F124 is the residue to notice first on this target. It sits on a helix late in the chain, a large aromatic side chain with W125 right beside it and I128 and Y129 one turn further on. Around this greasy patch the site changes character. The loops carry acidic residues such as E11, D41 and D117, a second aromatic, F5, lies on a short helix near the start of the chain, and the loop from M96 to Q99 runs between these regions.

The target is a HIT domain-containing protein from Chloroflexota, and the sequence used may be only one domain of it. HIT proteins take their name from a histidine triad, a conserved motif that helps form their nucleotide-binding site.

Target sequence: MGTNFESRLSECVFCDVIANRVPRKVRYQDNELIVFENALDWVPIMYIIAPKVHLTQSEFWCSSLFLNATRVAVQIGESDAVNGFRLVSNFGDDAMQSQPHGHLHLLGGDHLGLYVDFPDKSEFWLKIYGQSAYDPKKFRALND

The binder is a 63-residue minibinder: three helices joined by loops. The modelling gave no trustworthy placement for the starting sequence on the target, so its contacts can't be described.

Starting binder: MEEFGISQEELNDIARRGALAHFAARRAGLKVSWEDILREIVREEFPSLPPDVVEFVVRTAKE

Computed backbone of the complex, before any changes:
Amino acid sequence: MGTNFESRLSECVFCDVIANRVPRKVRYQDNELIVFENALDWVPIMYIIAPKVHLTQSEFWCSSLFLNATRVAVQIGESDAVNGFRLVSNFGDDAMQSQPHGHLHLLGGDHLGLYVDFPDKSEFWLKIYGQSAYDPKKFRALND
Amino acid sequence: MEEFGISQEELNDIARRGALAHFAARRAGLKVSWEDILREIVREEFPSLPPDVVEFVVRTAKE
Repeated sequence: MGTNFESRLSECVFCDVIANRVPRKVRYQDNELIVFENALDWVPIMYIIAPKVHLTQSEFWCSSLFLNATRVAVQIGESDAVNGFRLVSNFGDDAMQSQPHGHLHLLGGDHLGLYVDFPDKSEFWLKIYGQSAYDPKKFRALND
Repeated sequence: MEEFGISQEELNDIARRGALAHFAARRAGLKVSWEDILREIVREEFPSLPPDVVEFVVRTAKE
């Protein structure tokens, strides 16, 4: 029988992309970095810039290769997102960090909105998310 | 994702719904896992997926 899907993958999807176990469209790579398209395409330009070595977010930002990461990020951003781009890294749960592998998000090709919600966002929240996919009663059992 | 019958639009929607649900849960003071929320959404939308594929979709939806 063939190898099942999970037996070929690690617990880090970015490591799997780097090792070419998960195909992604690669925008750029060198000995230290890879830039690939996010699996999500909420905006036309949605790239992940990551070190090829599995570093945490803090290790990446404090690493000797981070200057190269910033230069690559700006060059690609100015090339692909001519009307502007945003570079984002999330650190910890309050920032909704979702991947343990350090990285930058490069976002562009459309209006990106505000970088955080305004303090008086209740009406904005309801207008944007009024048909919310979230129902607290639906997930109450998961806490038990 | 197309290999598992999940379109790009469906993946985007799963990711958006998961992030919004997790954000809303945190604001309500609930202690729910982002992964568990995504897992529930994936299982609801695609009930026939094997567990290892569900886990891959959950990890991908957090990109």

Structures and outcomes alike are computed, not measured: each effect comes from comparing a structure prediction model's interface scores for two designs. At each step, mutations were made in the working design, meaning the best one so far.

The first step built the R27W/P50S variant from the starting design. Toward the target, it is predicted to be the stronger binder. Position 27 is near the end of the binder's helix 1, and position 50 is in the loop before helix 3. With a placement now available, the binder's W27 lay against the target's K121, F124 and W125, while S50 made no lasting contact. A broad aromatic side chain probably suits the F124 patch better than a charged arginine does, though the two mutations were not separated. Both were carried forward.

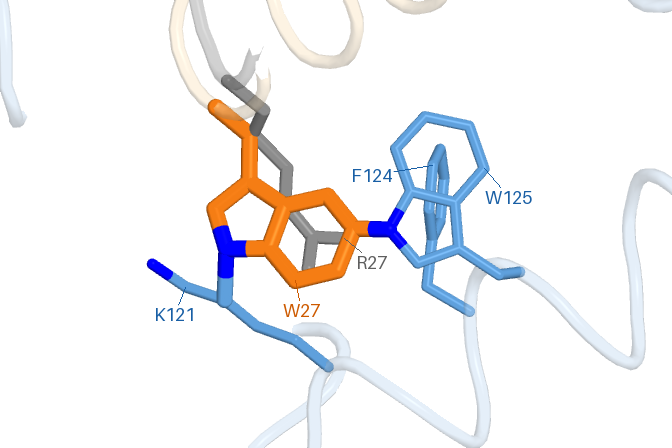
Close-up of R27W, with the old side chain in gray, the new one in orange and the target's K121, F124 and W125 in blue. These views use one predicted model apiece and draw its polar contacts as dashes; the text goes by what most predictions agree on, which may be fewer bonds.

Next came L20P/E44D. Against the target, this variant was predicted to perform worse than the working design. L20 is in the middle of helix 1 and only grazed the target's F124; E44, on helix 2, had no steady contact. With both changed, the model no longer placed the binder reliably. Proline disrupts helices, so P20 may have disturbed the helix that also carries W27. Neither mutation was kept.

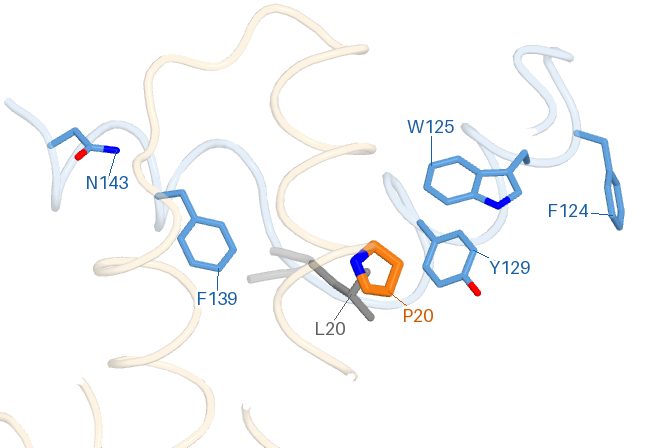
Close-up of L20P, with the target's F124, W125, Y129, F139 and N143.

The following step combined F23N/E44K/D52K/F56Y. Predicted affinity: improved. On helix 3, D52 had sat close to the target's E6, two negative charges side by side. K52 lay against E6 and L9 instead, and its side chain hydrogen-bonded to the backbone of E6. Swapping a repelled charge for an attracted one is the likeliest help here, although four mutations changed together. Y56 kept F56's contacts with F5, L9 and V22. N23 gave up most of what F23 had, keeping only light contact with M96 and D117, while W27 shifted from K121 toward D117 and P119. All four mutations joined the working design.

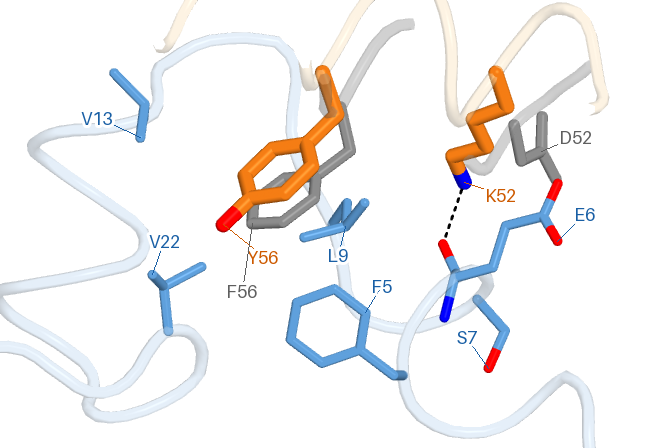
Close-up of F56Y and D52K, with the target's F5, E6, S7, L9, V13 and V22.

A15G, on helix 1, was tried alone. In terms of binding, it is a predicted improvement over the working design. A15 had rested against the target's L40 and W42, and G15 kept only a light touch on W42. The binder's L11 also let go of L40, while R59 picked up V13. On balance the side chains near L40 did less than before, so the contacts don't explain the gain. G15 was carried forward all the same.

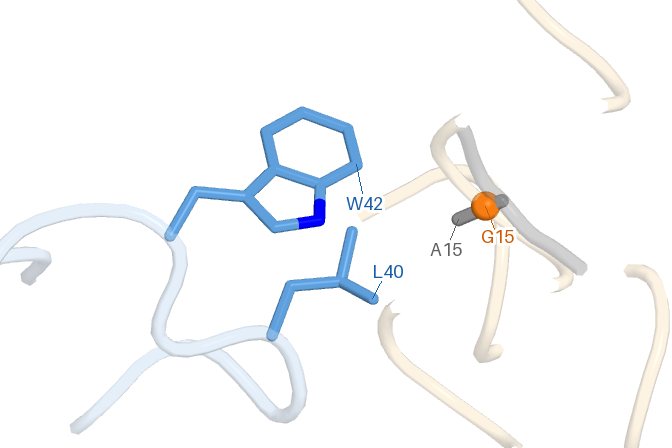
Close-up of A15G, with the target's L40 and W42.

A61Y was another single mutation, this time near the end of helix 3. It would seem that A61Y leaves the predicted affinity for the target far lower. A61 had lightly brushed the target's L40, and with tyrosine there the model could not settle on a placement. The likely reason is size: tyrosine is much bulkier than alanine, and there may be no room for it beside L40. A61 stayed.

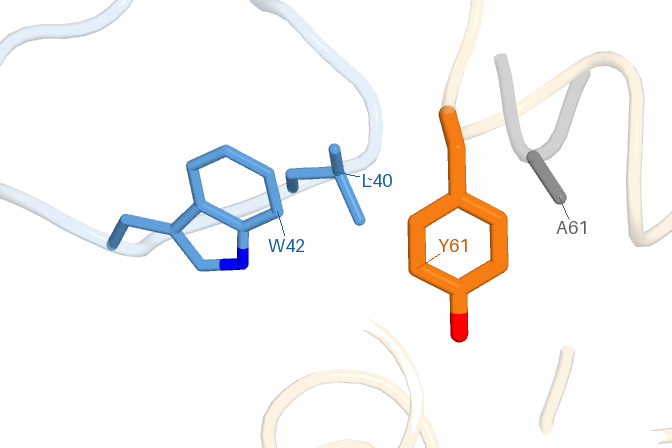
Close-up of A61Y, with the target's L40 and W42.

L11I/R59N/A61V touched two helices at once. Next to the working design, this variant is predicted to bind the target far worse. R59, on helix 3, had been hydrogen-bonding through its side chain to the backbone of the target's S10 and resting on E11 and V13. N59 kept V13 and the hydrogen bond from its own backbone to Q99, but lost S10 and E11. Asparagine is shorter and uncharged, which may be why it could not stand in near E11. I11 also held A39 more loosely than L11 had, and V61 still just brushed L40, so the blame can't be assigned. The working design was unchanged.

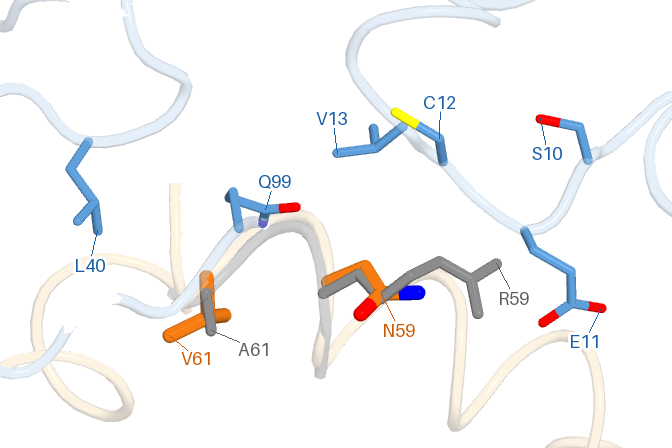
Close-up of R59N and A61V, with the target's S10, E11, C12, V13, L40 and Q99.

The F4L/K62R variant was built from the working design. Toward the target, it is predicted to be the stronger binder. L4, in the binder's first loop, stayed against the target's F5 just as F4 had. R62, on helix 3, kept K62's contact with S98 and its backbone hydrogen bond there. The differences appeared elsewhere: K52 added a hydrogen bond to the backbone of L9, and Y56 reached V13. Both swaps kept the general character of the side chain, greasy for greasy and positive for positive, which fits the preserved contacts but doesn't really account for the gain. Both were carried forward.

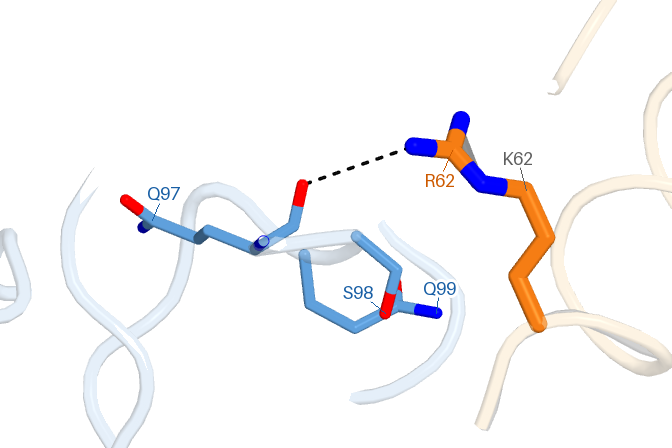
Close-up of K62R, with the target's Q97, S98 and Q99.

E3G/R16K/A19N/R62L followed. Against the target, this variant was predicted to perform far worse than the working design. E3 had rested on the target's M1, and G3, with no side chain to offer, had no steady contact. K16 lost the slight touch R16 had on W42, and N19 still only skimmed M96, as A19 had. L62 gave up the backbone hydrogen bond to S98, and R59 swung away from S10 and E11 toward S98. With losses in several places, no one mutation can be singled out. None was kept.

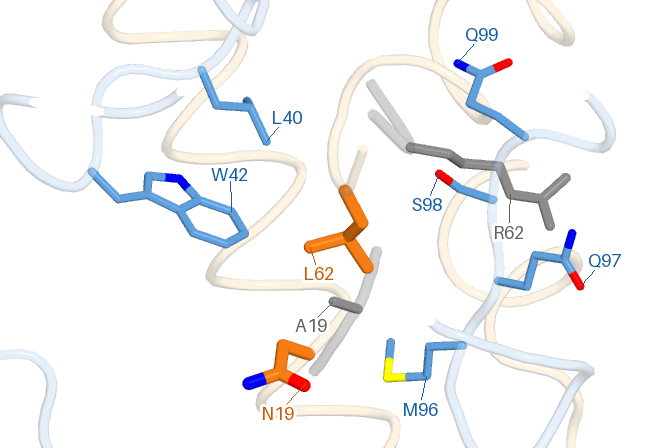
Close-up of R62L and A19N, with the target's L40, W42, M96, Q97, S98 and Q99.

E45R, on helix 2, was tried alone. Predicted affinity: unaltered. Neither E45 nor R45 touched the target, and the only listed change was W27 losing its contact with F118. A side chain this far from the target probably has little direct say in binding, even when its charge is reversed. The working design kept E45.

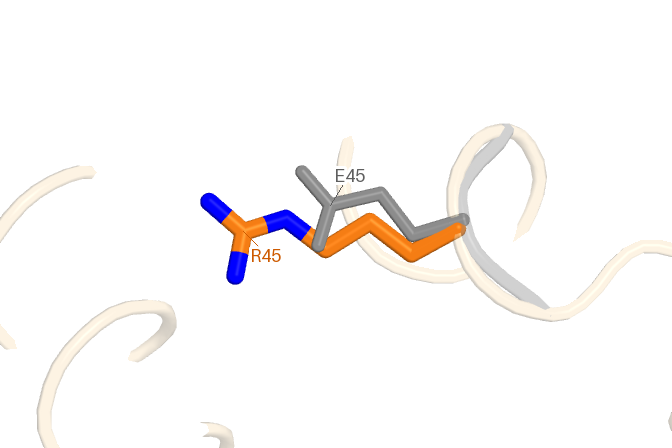
Close-up of E45R, with the old binder laid onto the new pose and no target residue near enough to draw.

W27E/A61L/R62E came next. In terms of binding, it is predicted to be a large step backward from the working design. W27 had been lying against the target's D117, F118 and P119, A61 had brushed L40, and R62 had held S98 through its backbone. With all three replaced, the model gave no dependable placement. Glutamate at position 27 would put a negative charge next to D117, a plausible source of trouble, but the other two mutations may share in it. All three were dropped.

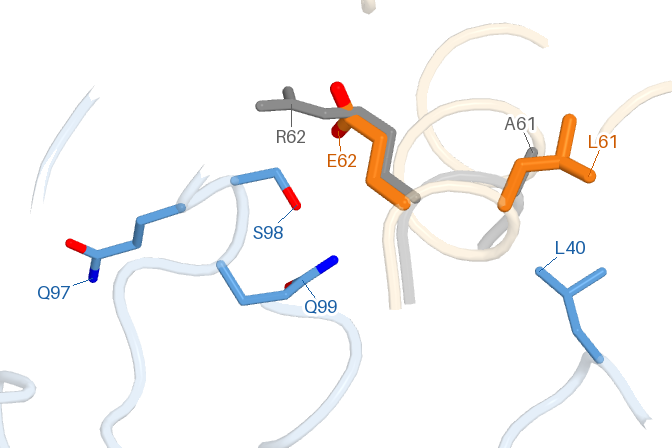
Close-up of R62E and A61L, with the target's L40, Q97, S98 and Q99.

L20E/E35A/E45R changed one residue on helix 1 and two on helix 2. It would seem that L20E/E35A/E45R leaves the predicted affinity for the target higher. None of the three positions had a steady contact with the target before or after. Small shifts showed up elsewhere: E3 met F5 and E63 met A39, while W27 lost F118 and Y56 lost V13. These don't explain the gain, and since E45R alone had made no difference, its share is unclear. All three mutations entered the working design.

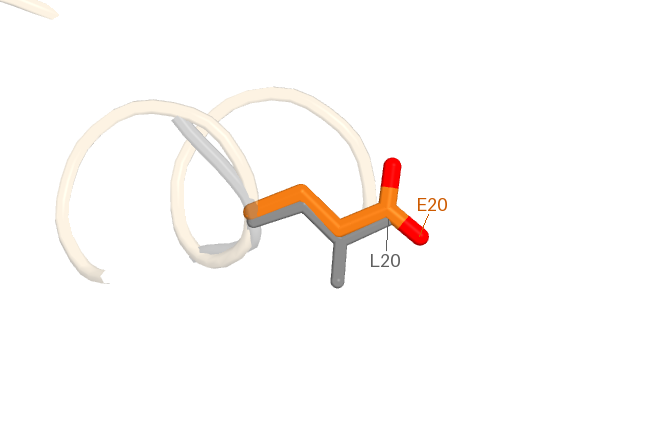
Close-up of L20E, with the old binder laid onto the new pose and no target residue near enough to draw.

R59H put a single mutation back at a position seen earlier. Next to the working design, the R59H variant is predicted to bind the target worse. H59 kept V13 and the backbone hydrogen bond to Q99, but lost the side-chain hydrogen bond to the backbone of S10 and the contact with E11. New touches on V13 from Y56 and T60, and on M96 from N23, did not make up for it. Histidine is shorter than arginine and mostly uncharged at neutral pH, so it is probably a poorer partner for E11. R59 stayed.

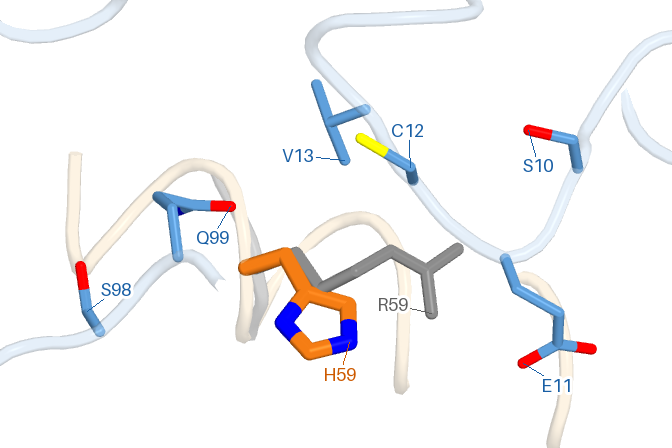
Close-up of R59H, with the target's S10, E11, C12, V13, S98 and Q99.

The Y56F/R62M variant was built from the working design. Toward the target, it is predicted to be neither stronger nor weaker. F56 held the target's F5, L9 and V22 as Y56 had, and added V13. M62 kept both the contact with S98 and the backbone hydrogen bond, while E63 lost A39. Tyrosine's hydroxyl had no listed hydrogen bond to the target, so losing it probably cost little. The working design stayed as it was.

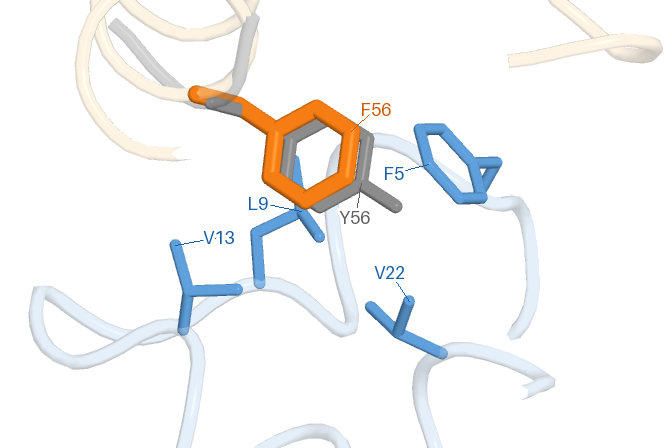
Close-up of Y56F, with the target's F5, L9, V13 and V22.

W34I/K52Y/Y56F reached across helices 2 and 3. Against the target, this variant was predicted to perform far worse than the working design. W34 had lain over the target's M96 and S98, and I34 had no steady contact at all. Isoleucine is smaller and lacks the flat aromatic surface, which may be why that contact vanished. Y52 kept K52's listed contacts with E6 and L9, F56 lost F5, and so did E3. The lost W34 contacts are the clearest damage, but the step doesn't isolate them. None of the mutations was kept.

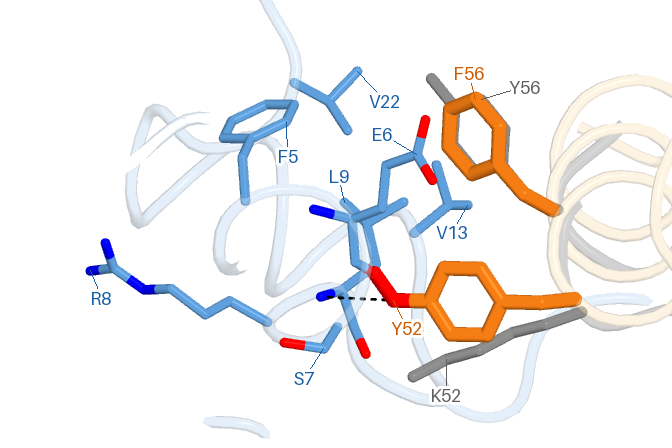
Close-up of K52Y and Y56F, with the target's F5, E6, S7, R8, L9, V13 and V22.

N12Q/L30M/R59F was the next combination. Predicted affinity: severely compromised. N12, on helix 1, had hydrogen-bonded to D41's side chain and backbone, and its own backbone had bonded to W42. Q12 kept the bond to D41's side chain but lost the other two. M30 lost a faint touch on I128. F59 settled against C12, V13, F14 and Q99, yet gave up S10 and E11. Phenylalanine has no charge to offer E11, a likely part of the loss alongside the changes at N12. The original three residues stayed.

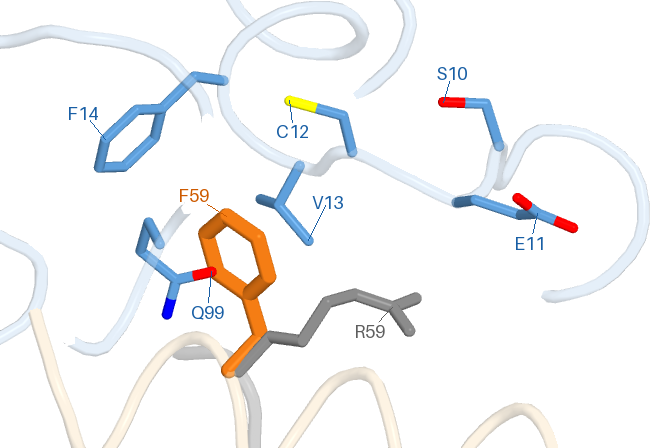
Close-up of R59F, with the target's S10, E11, C12, V13, F14 and Q99.

A24I/W27S altered two neighbors on helix 1. In terms of binding, it is predicted to be a step backward from the working design. A24 had sat against the target's F124, and W27 had covered D117, P119, K121 and F124. I24 and S27 made no steady contact with the target. Serine is small and polar, so it probably can't replace tryptophan's broad greasy surface, though A24I may have contributed. Both mutations were dropped.

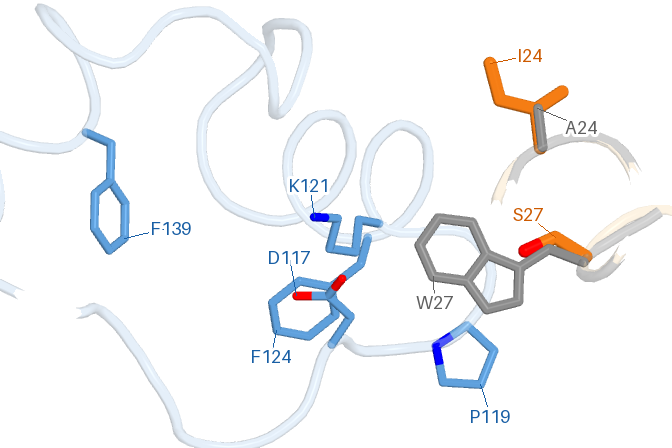
Close-up of W27S and A24I, with the target's D117, P119, K121, F124 and F139.

R62M/E63D fell at the very end of the binder. It would seem that R62M/E63D leaves the predicted affinity for the target far lower. M62 again kept R62's contacts with S98. D63 kept the salt bridge with R24 and the hydrogen bonds to N38 and A39, but lost E63's contacts with F14 and I48. R59 also moved off S10 and E11. Aspartate is one carbon shorter than glutamate, which may leave it short of F14 and I48. Neither mutation was kept.

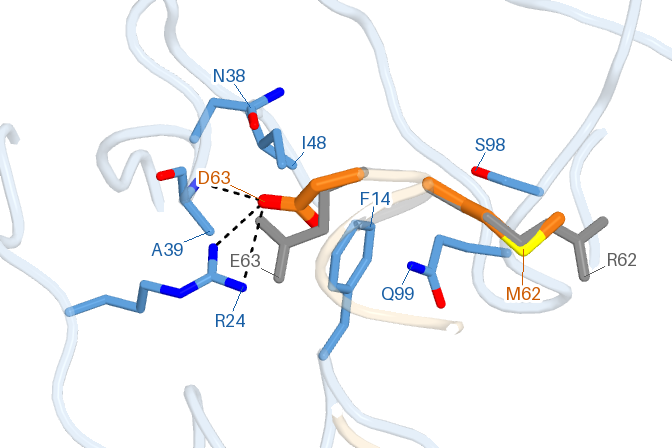
Close-up of E63D and R62M, with the target's F14, R24, N38, A39, I48, S98 and Q99.

L11V/A28Y/A61E/E63D was a four-part change. Next to the working design, this variant is predicted to bind the target far worse. L11 had rested on the target's A39, A28 had sat against F124 and I128 with its backbone bonded to W125, A61 had brushed L40, and E63 had its network around R24 and A39. The model found no reliable placement for the variant. Tyrosine is far larger than alanine and may not fit where A28 meets the target's helix, but any of the four could have contributed. The working design was unchanged.

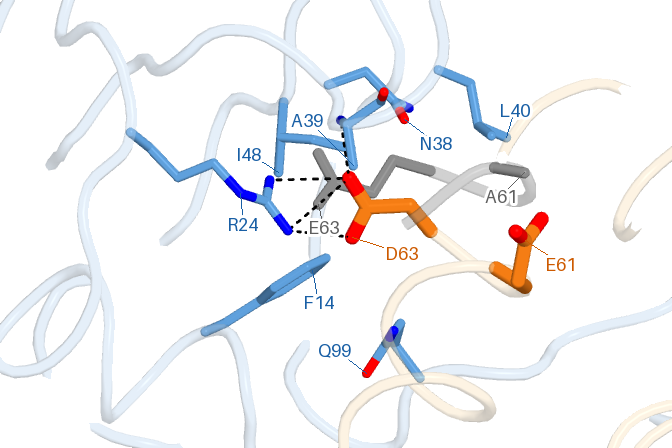
Close-up of E63D and A61E, with the target's F14, R24, N38, A39, L40, I48 and Q99.

The E3H/R62M variant was built from the working design. Toward the target, it is predicted to be neither stronger nor weaker. H3 kept E3's contact with F5 and added P23, and M62 once more matched R62 at S98. R59 gained a hydrogen bond to the backbone of E11 but lost V13, and E63 lost A39. Histidine's ring can lie against F5 and P23, which may have balanced the small losses. Neither mutation was carried forward.

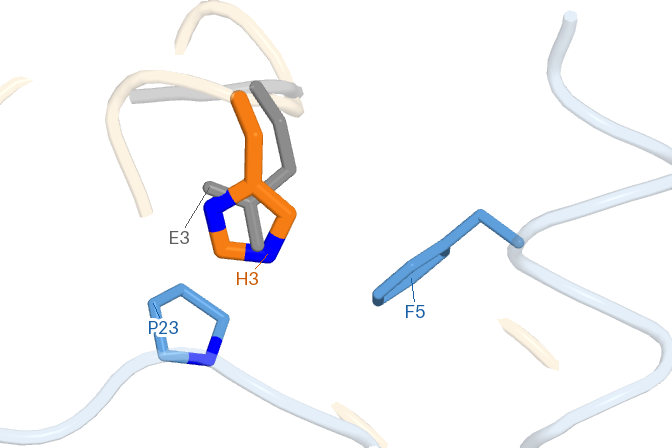
Close-up of E3H, with the target's F5 and P23.

The best design overall is therefore the one that came out of L20E/E35A/E45R, which also holds every mutation carried forward before it. It is predicted to bind far better than the starting design, and its modelled interface is confident. Whether it binds in reality is unknown.

Final binder: MEELGISQEELNDIGRRGAEAHNAARWAGLKVSWADILREIVRKRFPSLSPKVVEYVVRTARE

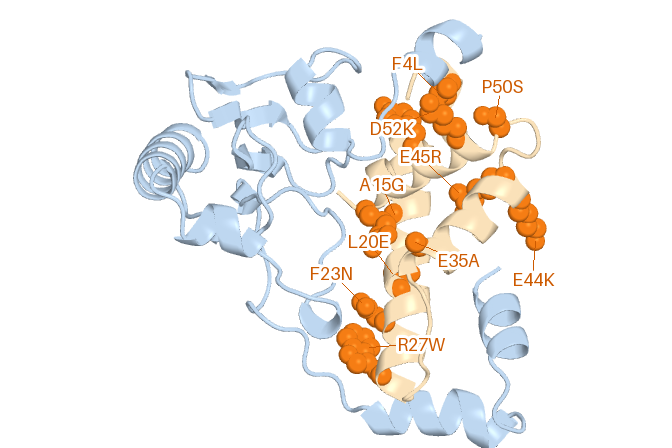
The whole final complex, with the target in pale blue, the binder in pale orange and the side chains that differ from the start shown as orange spheres.

What does this target want from a binder? Along helix 1, the predictions favor a broad aromatic at position 27, against F124, P119 and the neighboring D117 and K121; glutamate and serine there both came with losses. Small residues at 24 and 28 fit against F124, and the larger ones tried there appeared only in losing combinations. N12 suits D41 and W42, and leucine at 11 is the safer choice beside A39. Proline in the middle of this helix is best avoided.

On helix 3, a lysine at 52 answers E6, where an aspartate would sit next to a like charge. Position 56 wants an aromatic for F5, L9 and V22, with tyrosine and phenylalanine looking about equal. Arginine at 59 is the best supported polar contact, because histidine alone lowered predicted binding, and asparagine and phenylalanine also lost S10 and E11. Position 61 should stay small: tyrosine alone was costly, and every other replacement came in a losing group. Position 62 is more forgiving, since lysine, arginine and methionine all kept the backbone bond to S98.

Elsewhere, W34 covers M96 and S98, and glutamate at 63 reaches R24, F14 and I48 in a way aspartate did not, though neither position was tested alone. The predicted gains from G15 and from the mutations at 20, 35 and 45 have no clear explanation in the contacts, so they are better treated as observations about this design than as rules for the target.